Editing a nanobody against a Bacteroidales helix-turn-helix domain protein

The starting design is a nanobody that lays CDR2, CDR3 and part of its framework against the helices of a helix-turn-helix domain protein from Bacteroidales. All structures here are computer models, and every effect on binding is predicted from them, not measured.

Target: MYTEEQYRYALARVEALLPRMEDETMSAPEEQELAIMSDVVASYEEEHYPLESLTLGELISYALKEQGKSQAELARELGISPSRVSDFVNDKSEPSLSLAGRICQALGLSAELVLGCATPTYA

Starting nanobody: EVQLVESGGGLVQPGRSLTLSCAASGFTFSDGGMGWYRQAPGKQRELVAAIFGGATIYADSVKGRFTISRDNAKNSIYLQMNSLRPEDTALYYCAATEDAGSPDYYWGQGTQVTVSS

Numbering runs sequentially along each chain, not by an antibody scheme, and residues belong to the nanobody unless marked as the target's.

In CDR2, Phe52 rests on target Tyr9, Ala55 on target Gln6 and Ile57 on target Met37. In CDR3, Ala100 and Ser102 make backbone hydrogen bonds with target Arg13, Asp104 forms a salt bridge with target Arg20, and Tyr105 hydrogen-bonds to target Glu33. Framework residues gather around target Pro29. Each variant is made from the best design so far, the parent, and compared with it.

Problem: What does F52Y/I57E/S102D/Y105D do across CDR2 and CDR3?

Solution: Predicted affinity falls. The model cannot place this variant reliably, so its contacts are unknown. Acids may be unwelcome beside the target's nonpolar Met37 and acidic Glu30 and Glu33, but no edit is isolated.

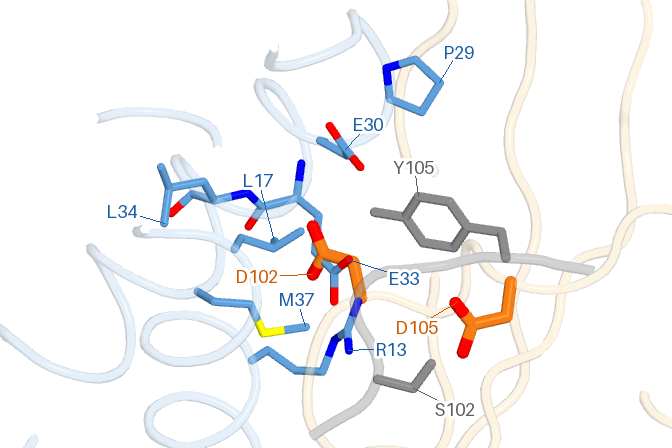
Y105D and S102D are laid onto the parent's pose near target Arg13, Glu30 and Glu33, with old side chains gray, new ones orange and target residues blue. Only one of the repeated predictions is pictured each time, with dashes for its possible hydrogen bonds; the text goes by what most predictions agree on, which may be fewer bonds.

Problem: How does D99E, a longer acid in CDR3, fare?

Solution: It is predicted to be harmless, with no gain, and the parent stays. Either acid only grazes target Arg13. Asp104 is no longer close to the like charge of target Glu30, without evident benefit.

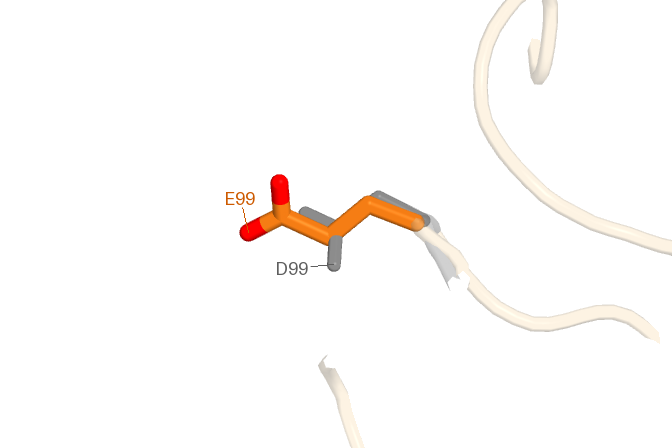
D99E is shown with no target residue near enough to draw.

Problem: What follows from F52N/G53D/T97D/Y105L?

Solution: The set is computed to be unfavorable, and no dependable pose emerges. It removes the rings that lay against target Tyr9, Pro29 and Glu30 and adds acids at the interface's fringe. Either change could contribute.

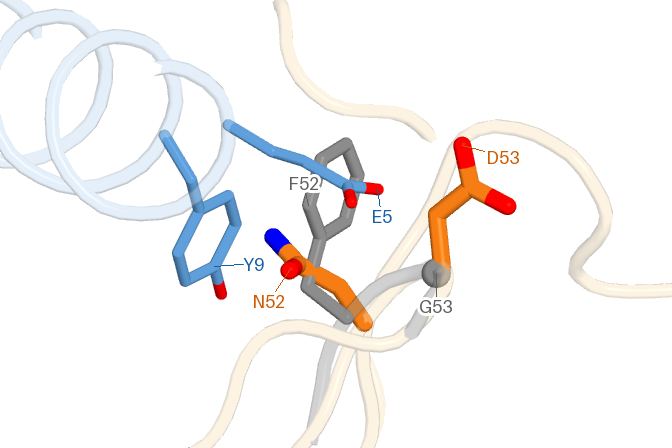
F52N and G53D are laid onto the parent's pose beside target Glu5 and Tyr9.

Problem: What comes of T56A/G101Y, which trims CDR2 and adds a ring to CDR3?

Solution: Predicted affinity rises, and this variant becomes the parent. Gly101 scarcely reached target Ala16, whereas Tyr101 lies on target Ala12, whose small side chain plausibly leaves room for a ring. Ala56 keeps the backbone hydrogen bond to target Gln6. Elsewhere, Tyr37 and Lys63 gain hydrogen bonds to target Glu33 and Tyr2 respectively, and Ile57 reaches target Gln6. Neither edit can be credited alone.

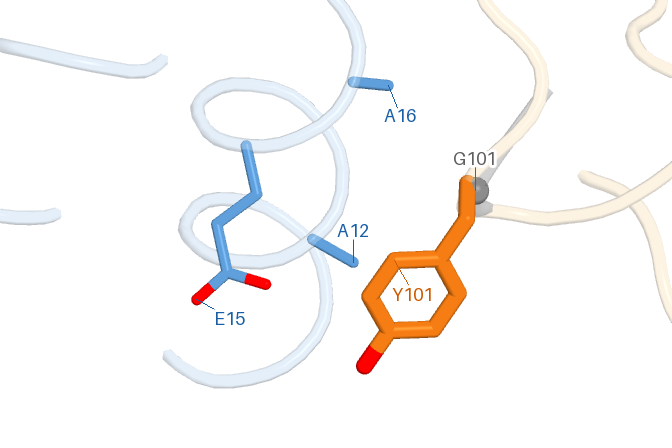
G101Y is shown with target Ala12, Glu15 and Ala16.

Problem: How does the CDR3 pair D99Q/Y101K compare?

Solution: It is predicted to impair binding. Gln99 stays peripheral, while flexible Lys101 only brushes target Ala12, where the ring had rested. Tyr37 also loses its bond to target Glu33. These losses apparently outweigh new backbone bonds to target Tyr9 and Gln32.

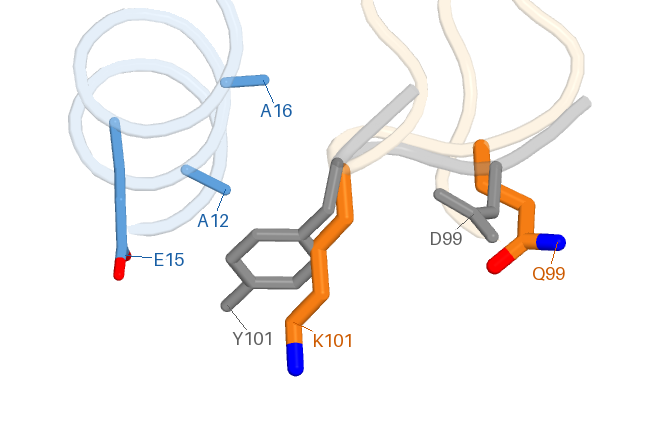
Y101K and D99Q are shown with target Ala12, Glu15 and Ala16.

Problem: What does F52Y, one added hydroxyl in CDR2, do alone?

Solution: The edit is predicted to be helpful and is carried forward. Both rings sit against target Tyr9, so the contacts do not explain the gain.

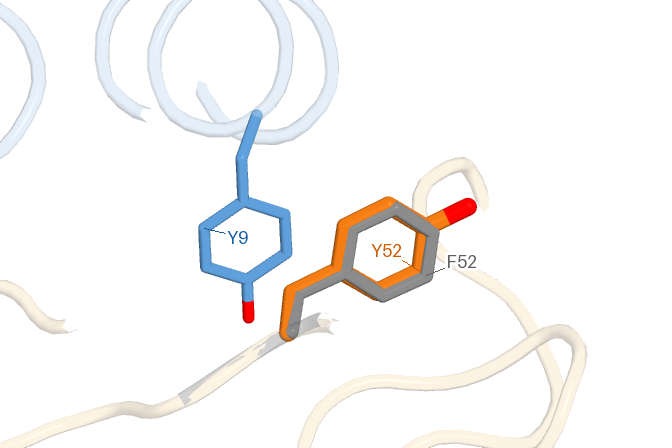
F52Y is shown beside target Tyr9.

Problem: What happens with G32A/G54D/A100P/S102D, spanning all three CDRs?

Solution: The combination is computed to be favorable and becomes the parent. Pro100 and Asp102 retain the backbone bonds to target Arg13, and Ala50 joins Pro100 against target Tyr9. Ala32 and Asp54 make no lasting target contact. Proline may stiffen the loop and aspartate may suit the nearby arginine, though their effects are not separated.

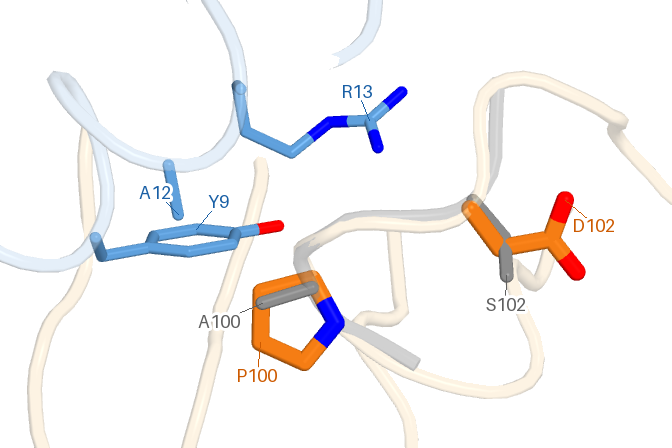
A100P and S102D are shown with target Tyr9, Ala12 and Arg13.

Problem: Where does Y52H/D99T/D102S/Y105T leave the design?

Solution: Predicted affinity holds about level, so the parent stays. His52 still meets target Tyr9, Thr99 remains marginal, and Ser102 keeps the backbone bond. Thr105 gives up the contacts with target Glu30 and Glu33, suggesting that they are dispensable here.

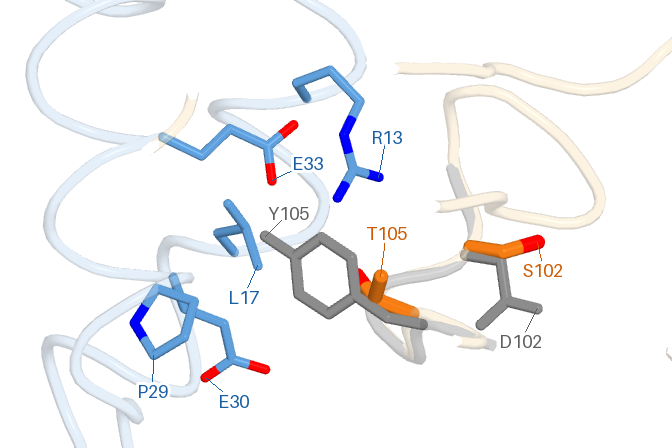
Y105T and D102S are shown with target Arg13, Glu30 and Glu33.

Problem: What is the effect of I57L, an exchange of isomers in CDR2?

Solution: It is predicted to be harmful. Ile57 fits among target Gln6, Tyr9, Ala10, Met37 and Val40. Leucine reaches target Tyr2 but leaves target Tyr9 and Ala10. Both are similarly hydrophobic, so the position of the branch probably matters.

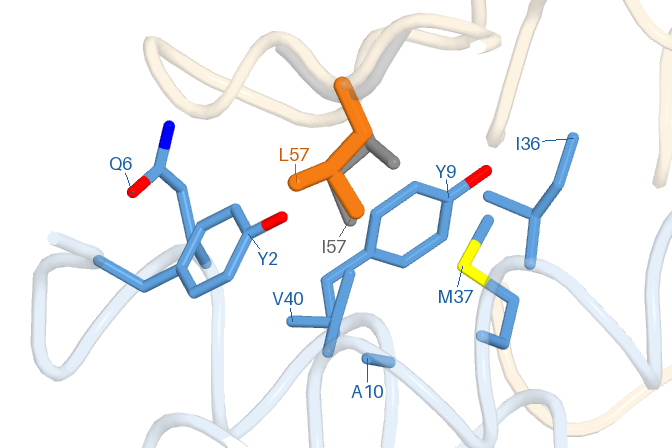
I57L is shown among target Tyr2, Gln6, Tyr9, Ala10, Met37 and Val40.

Problem: What happens when Y52G removes a CDR2 side chain?

Solution: The edit is computed to be roughly neutral and is not kept. Gly52 hardly reaches target Tyr9, and Ala50 loses that contact too. The contacts do not explain why this costs so little.

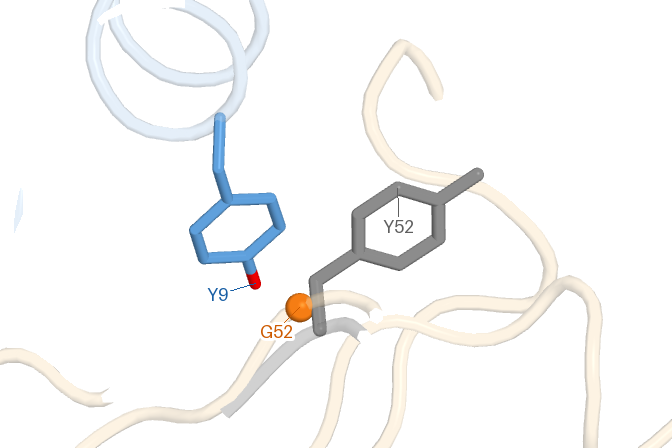
Y52G is shown beside target Tyr9.

Problem: How does A55K in CDR2 fare?

Solution: Predicted affinity falls sharply. Ala55 nestles against target Glu5 and Gln6, but the lysine variant has no trustworthy placement. A long side chain probably lacks room there, despite the nearby acid.

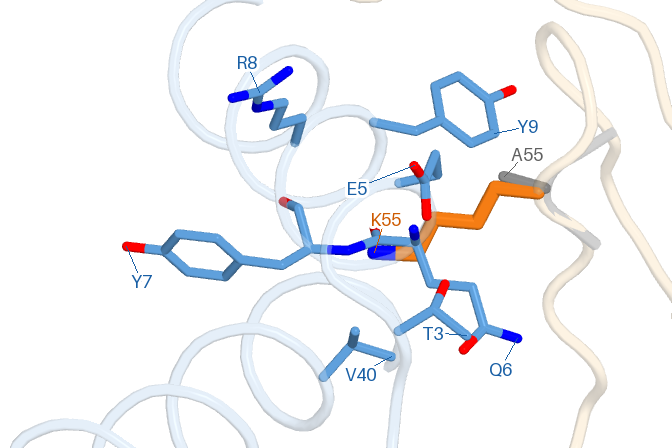
A55K is laid onto the parent's pose near target Glu5, Gln6 and Tyr9.

Problem: What results from Y52F/A56I/Y101N/Y105W?

Solution: These edits are predicted to impair binding. Phe52 and Ile56 preserve the earlier contacts, but Asn101 only skims target Ala12. Trp105 bonds to target Glu33 while leaving target Glu30, and Tyr37 and Trp107 come off target Pro29. Lost packing in both loop and framework may be responsible.

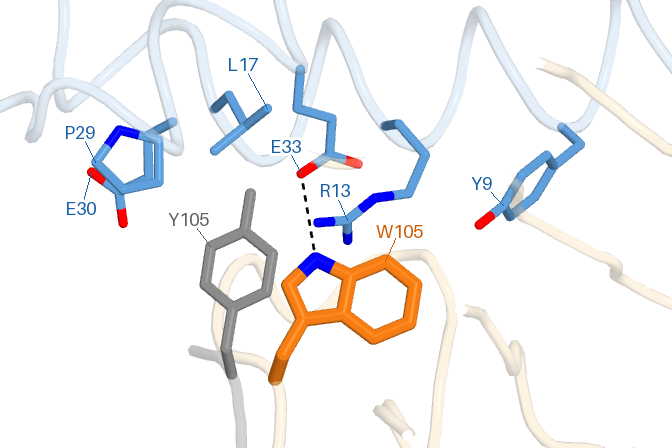
Y105W is shown with target Pro29, Glu30 and Glu33.

Problem: How does A50K/Y52D/I57F/D104E compare?

Solution: It is computed to be strongly unfavorable, with no reliable pose. Charges replace two residues lying on target Tyr9, a ring replaces the closely fitted Ile57, and the acid paired with target Arg20 lengthens. Crowding and buried charge are plausible causes.

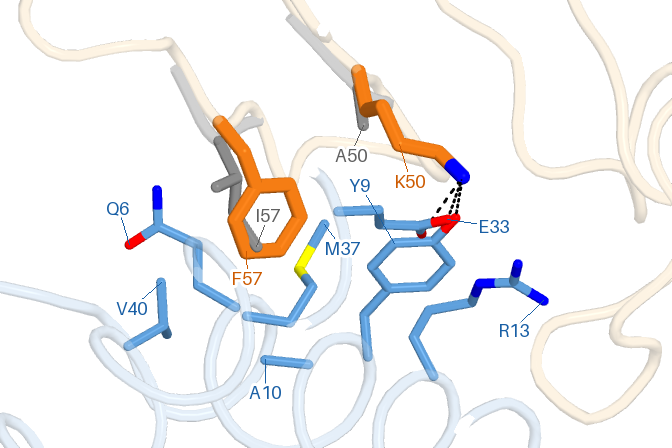
I57F and A50K are shown with target Tyr9, Ala10, Met37 and Val40.

Problem: What does Y52F/D99T/Y101G/D102S do?

Solution: The set is predicted to be harmless but no better, and the parent stays. Contacts at binder positions 52, 99 and 102 persist, while Gly101 loses the packing on target Ala12. The ring at 101 therefore seems inessential in this combination.

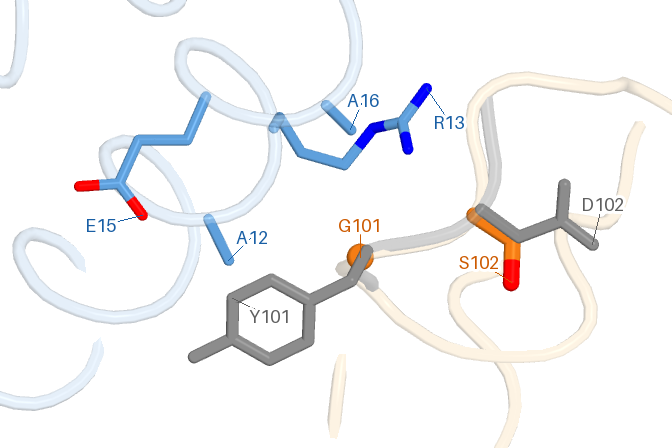
Y101G and D102S are shown with target Ala12, Arg13 and Ala16.

Problem: What comes of Y52W/P103H?

Solution: Predicted affinity falls. Trp52 stays on target Tyr9, and His103 keeps proline's contacts with target Ala16 and Arg20 while adding a hydrogen bond to the latter. The contacts leave the decline unexplained, though extra bulk or a looser loop could contribute.

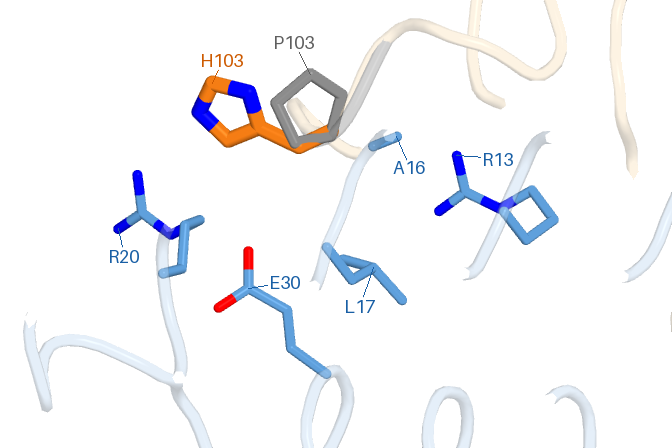
P103H is shown with target Ala16, Leu17 and Arg20.

Problem: How does Y52F/T97H/P100L/D102P fare?

Solution: This variant is computed to be unfavorable. His97 gains a hydrogen bond to target Arg13, and the backbone bonds there survive. However, Leu100 reaches target Ala12 as Tyr101 leaves it, and Asp104 nears the negative charge of target Glu30. Reshaping CDR3 may cost more than the added contacts return.

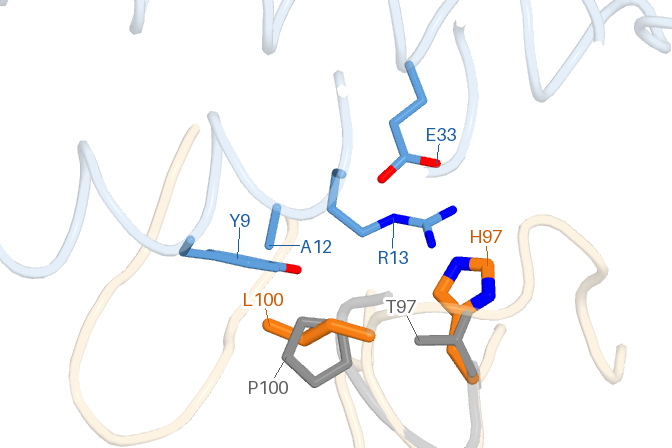
P100L and T97H are shown with target Tyr9, Ala12 and Arg13.

Problem: What does Y105K, a positive charge in CDR3, bring?

Solution: Predicted affinity is about unchanged, and the parent stays. Lysine trades tyrosine's packing and hydrogen bond for a salt bridge with target Glu33. Its closeness to positive target Arg13, and Trp107's departure from target Pro29, may cancel the benefit.

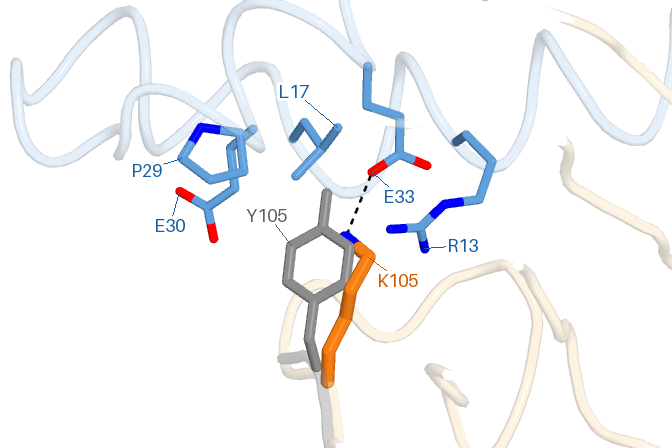
Y105K is shown with target Arg13, Pro29 and Glu33.

Problem: What follows from Y52M/P100Y?

Solution: The pair is predicted to be very harmful. Both positions still touch target Tyr9, and Tyr100 adds target Ala12, but Tyr37 loses its bond to target Glu33 and Asp104 approaches target Glu30. Since binder position 52 tolerates even glycine, replacing proline with a bulky ring is the likelier cause, though it is untested alone.

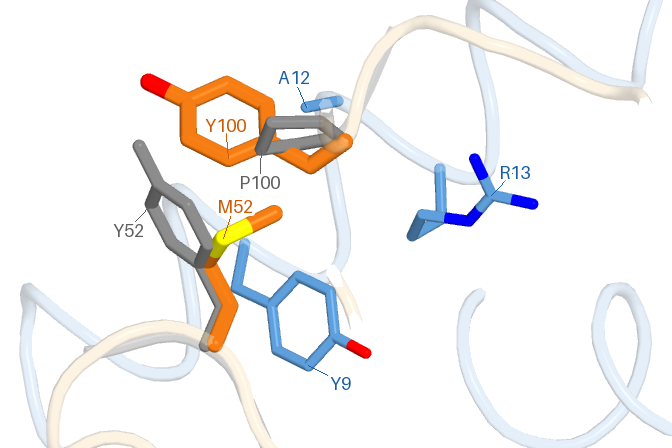
P100Y and Y52M are shown with target Tyr9, Ala12 and Arg13.

The best design carries G32A/F52Y/G54D/T56A/A100P/G101Y/S102D. It has a confidently modelled interface and is predicted to bind far better than the start.

Final nanobody: EVQLVESGGGLVQPGRSLTLSCAASGFTFSDAGMGWYRQAPGKQRELVAAIYGDAAIYADSVKGRFTISRDNAKNSIYLQMNSLRPEDTALYYCAATEDPYDPDYYWGQGTQVTVSS

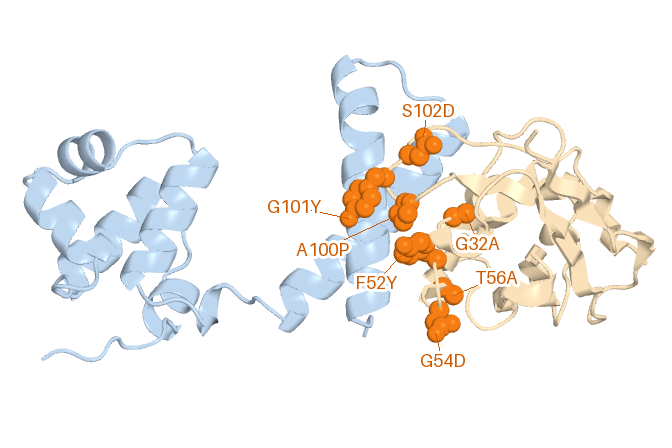
The final complex is shown with the target pale blue, the binder pale orange and the side chains that differ from the start as orange spheres.

In CDR2, the predictions favor a small Ala55 against target Glu5 and Gln6, and isoleucine at 57 between target Tyr9, Ala10, Met37 and Val40. Tyrosine is preferred to phenylalanine at binder position 52, although the ring can be spared. In CDR3, they favor compact Pro100 and Pro103, backbone bonds to target Arg13, and acidic Asp104 facing target Arg20, with the caution that these positions change only in combinations. Tyr101 and Tyr105 suit their sites but are replaceable in some settings. Framework Tyr37, Arg45, Leu47 and Trp107 complete the interface around target Pro29, Glu33 and Ile36.

The predictions argue against lysine at binder position 55, reshaping Ile57, bulky residues at 100, and several new charges on the packed face. An extra hydrogen bond or salt bridge does not by itself ensure higher predicted affinity.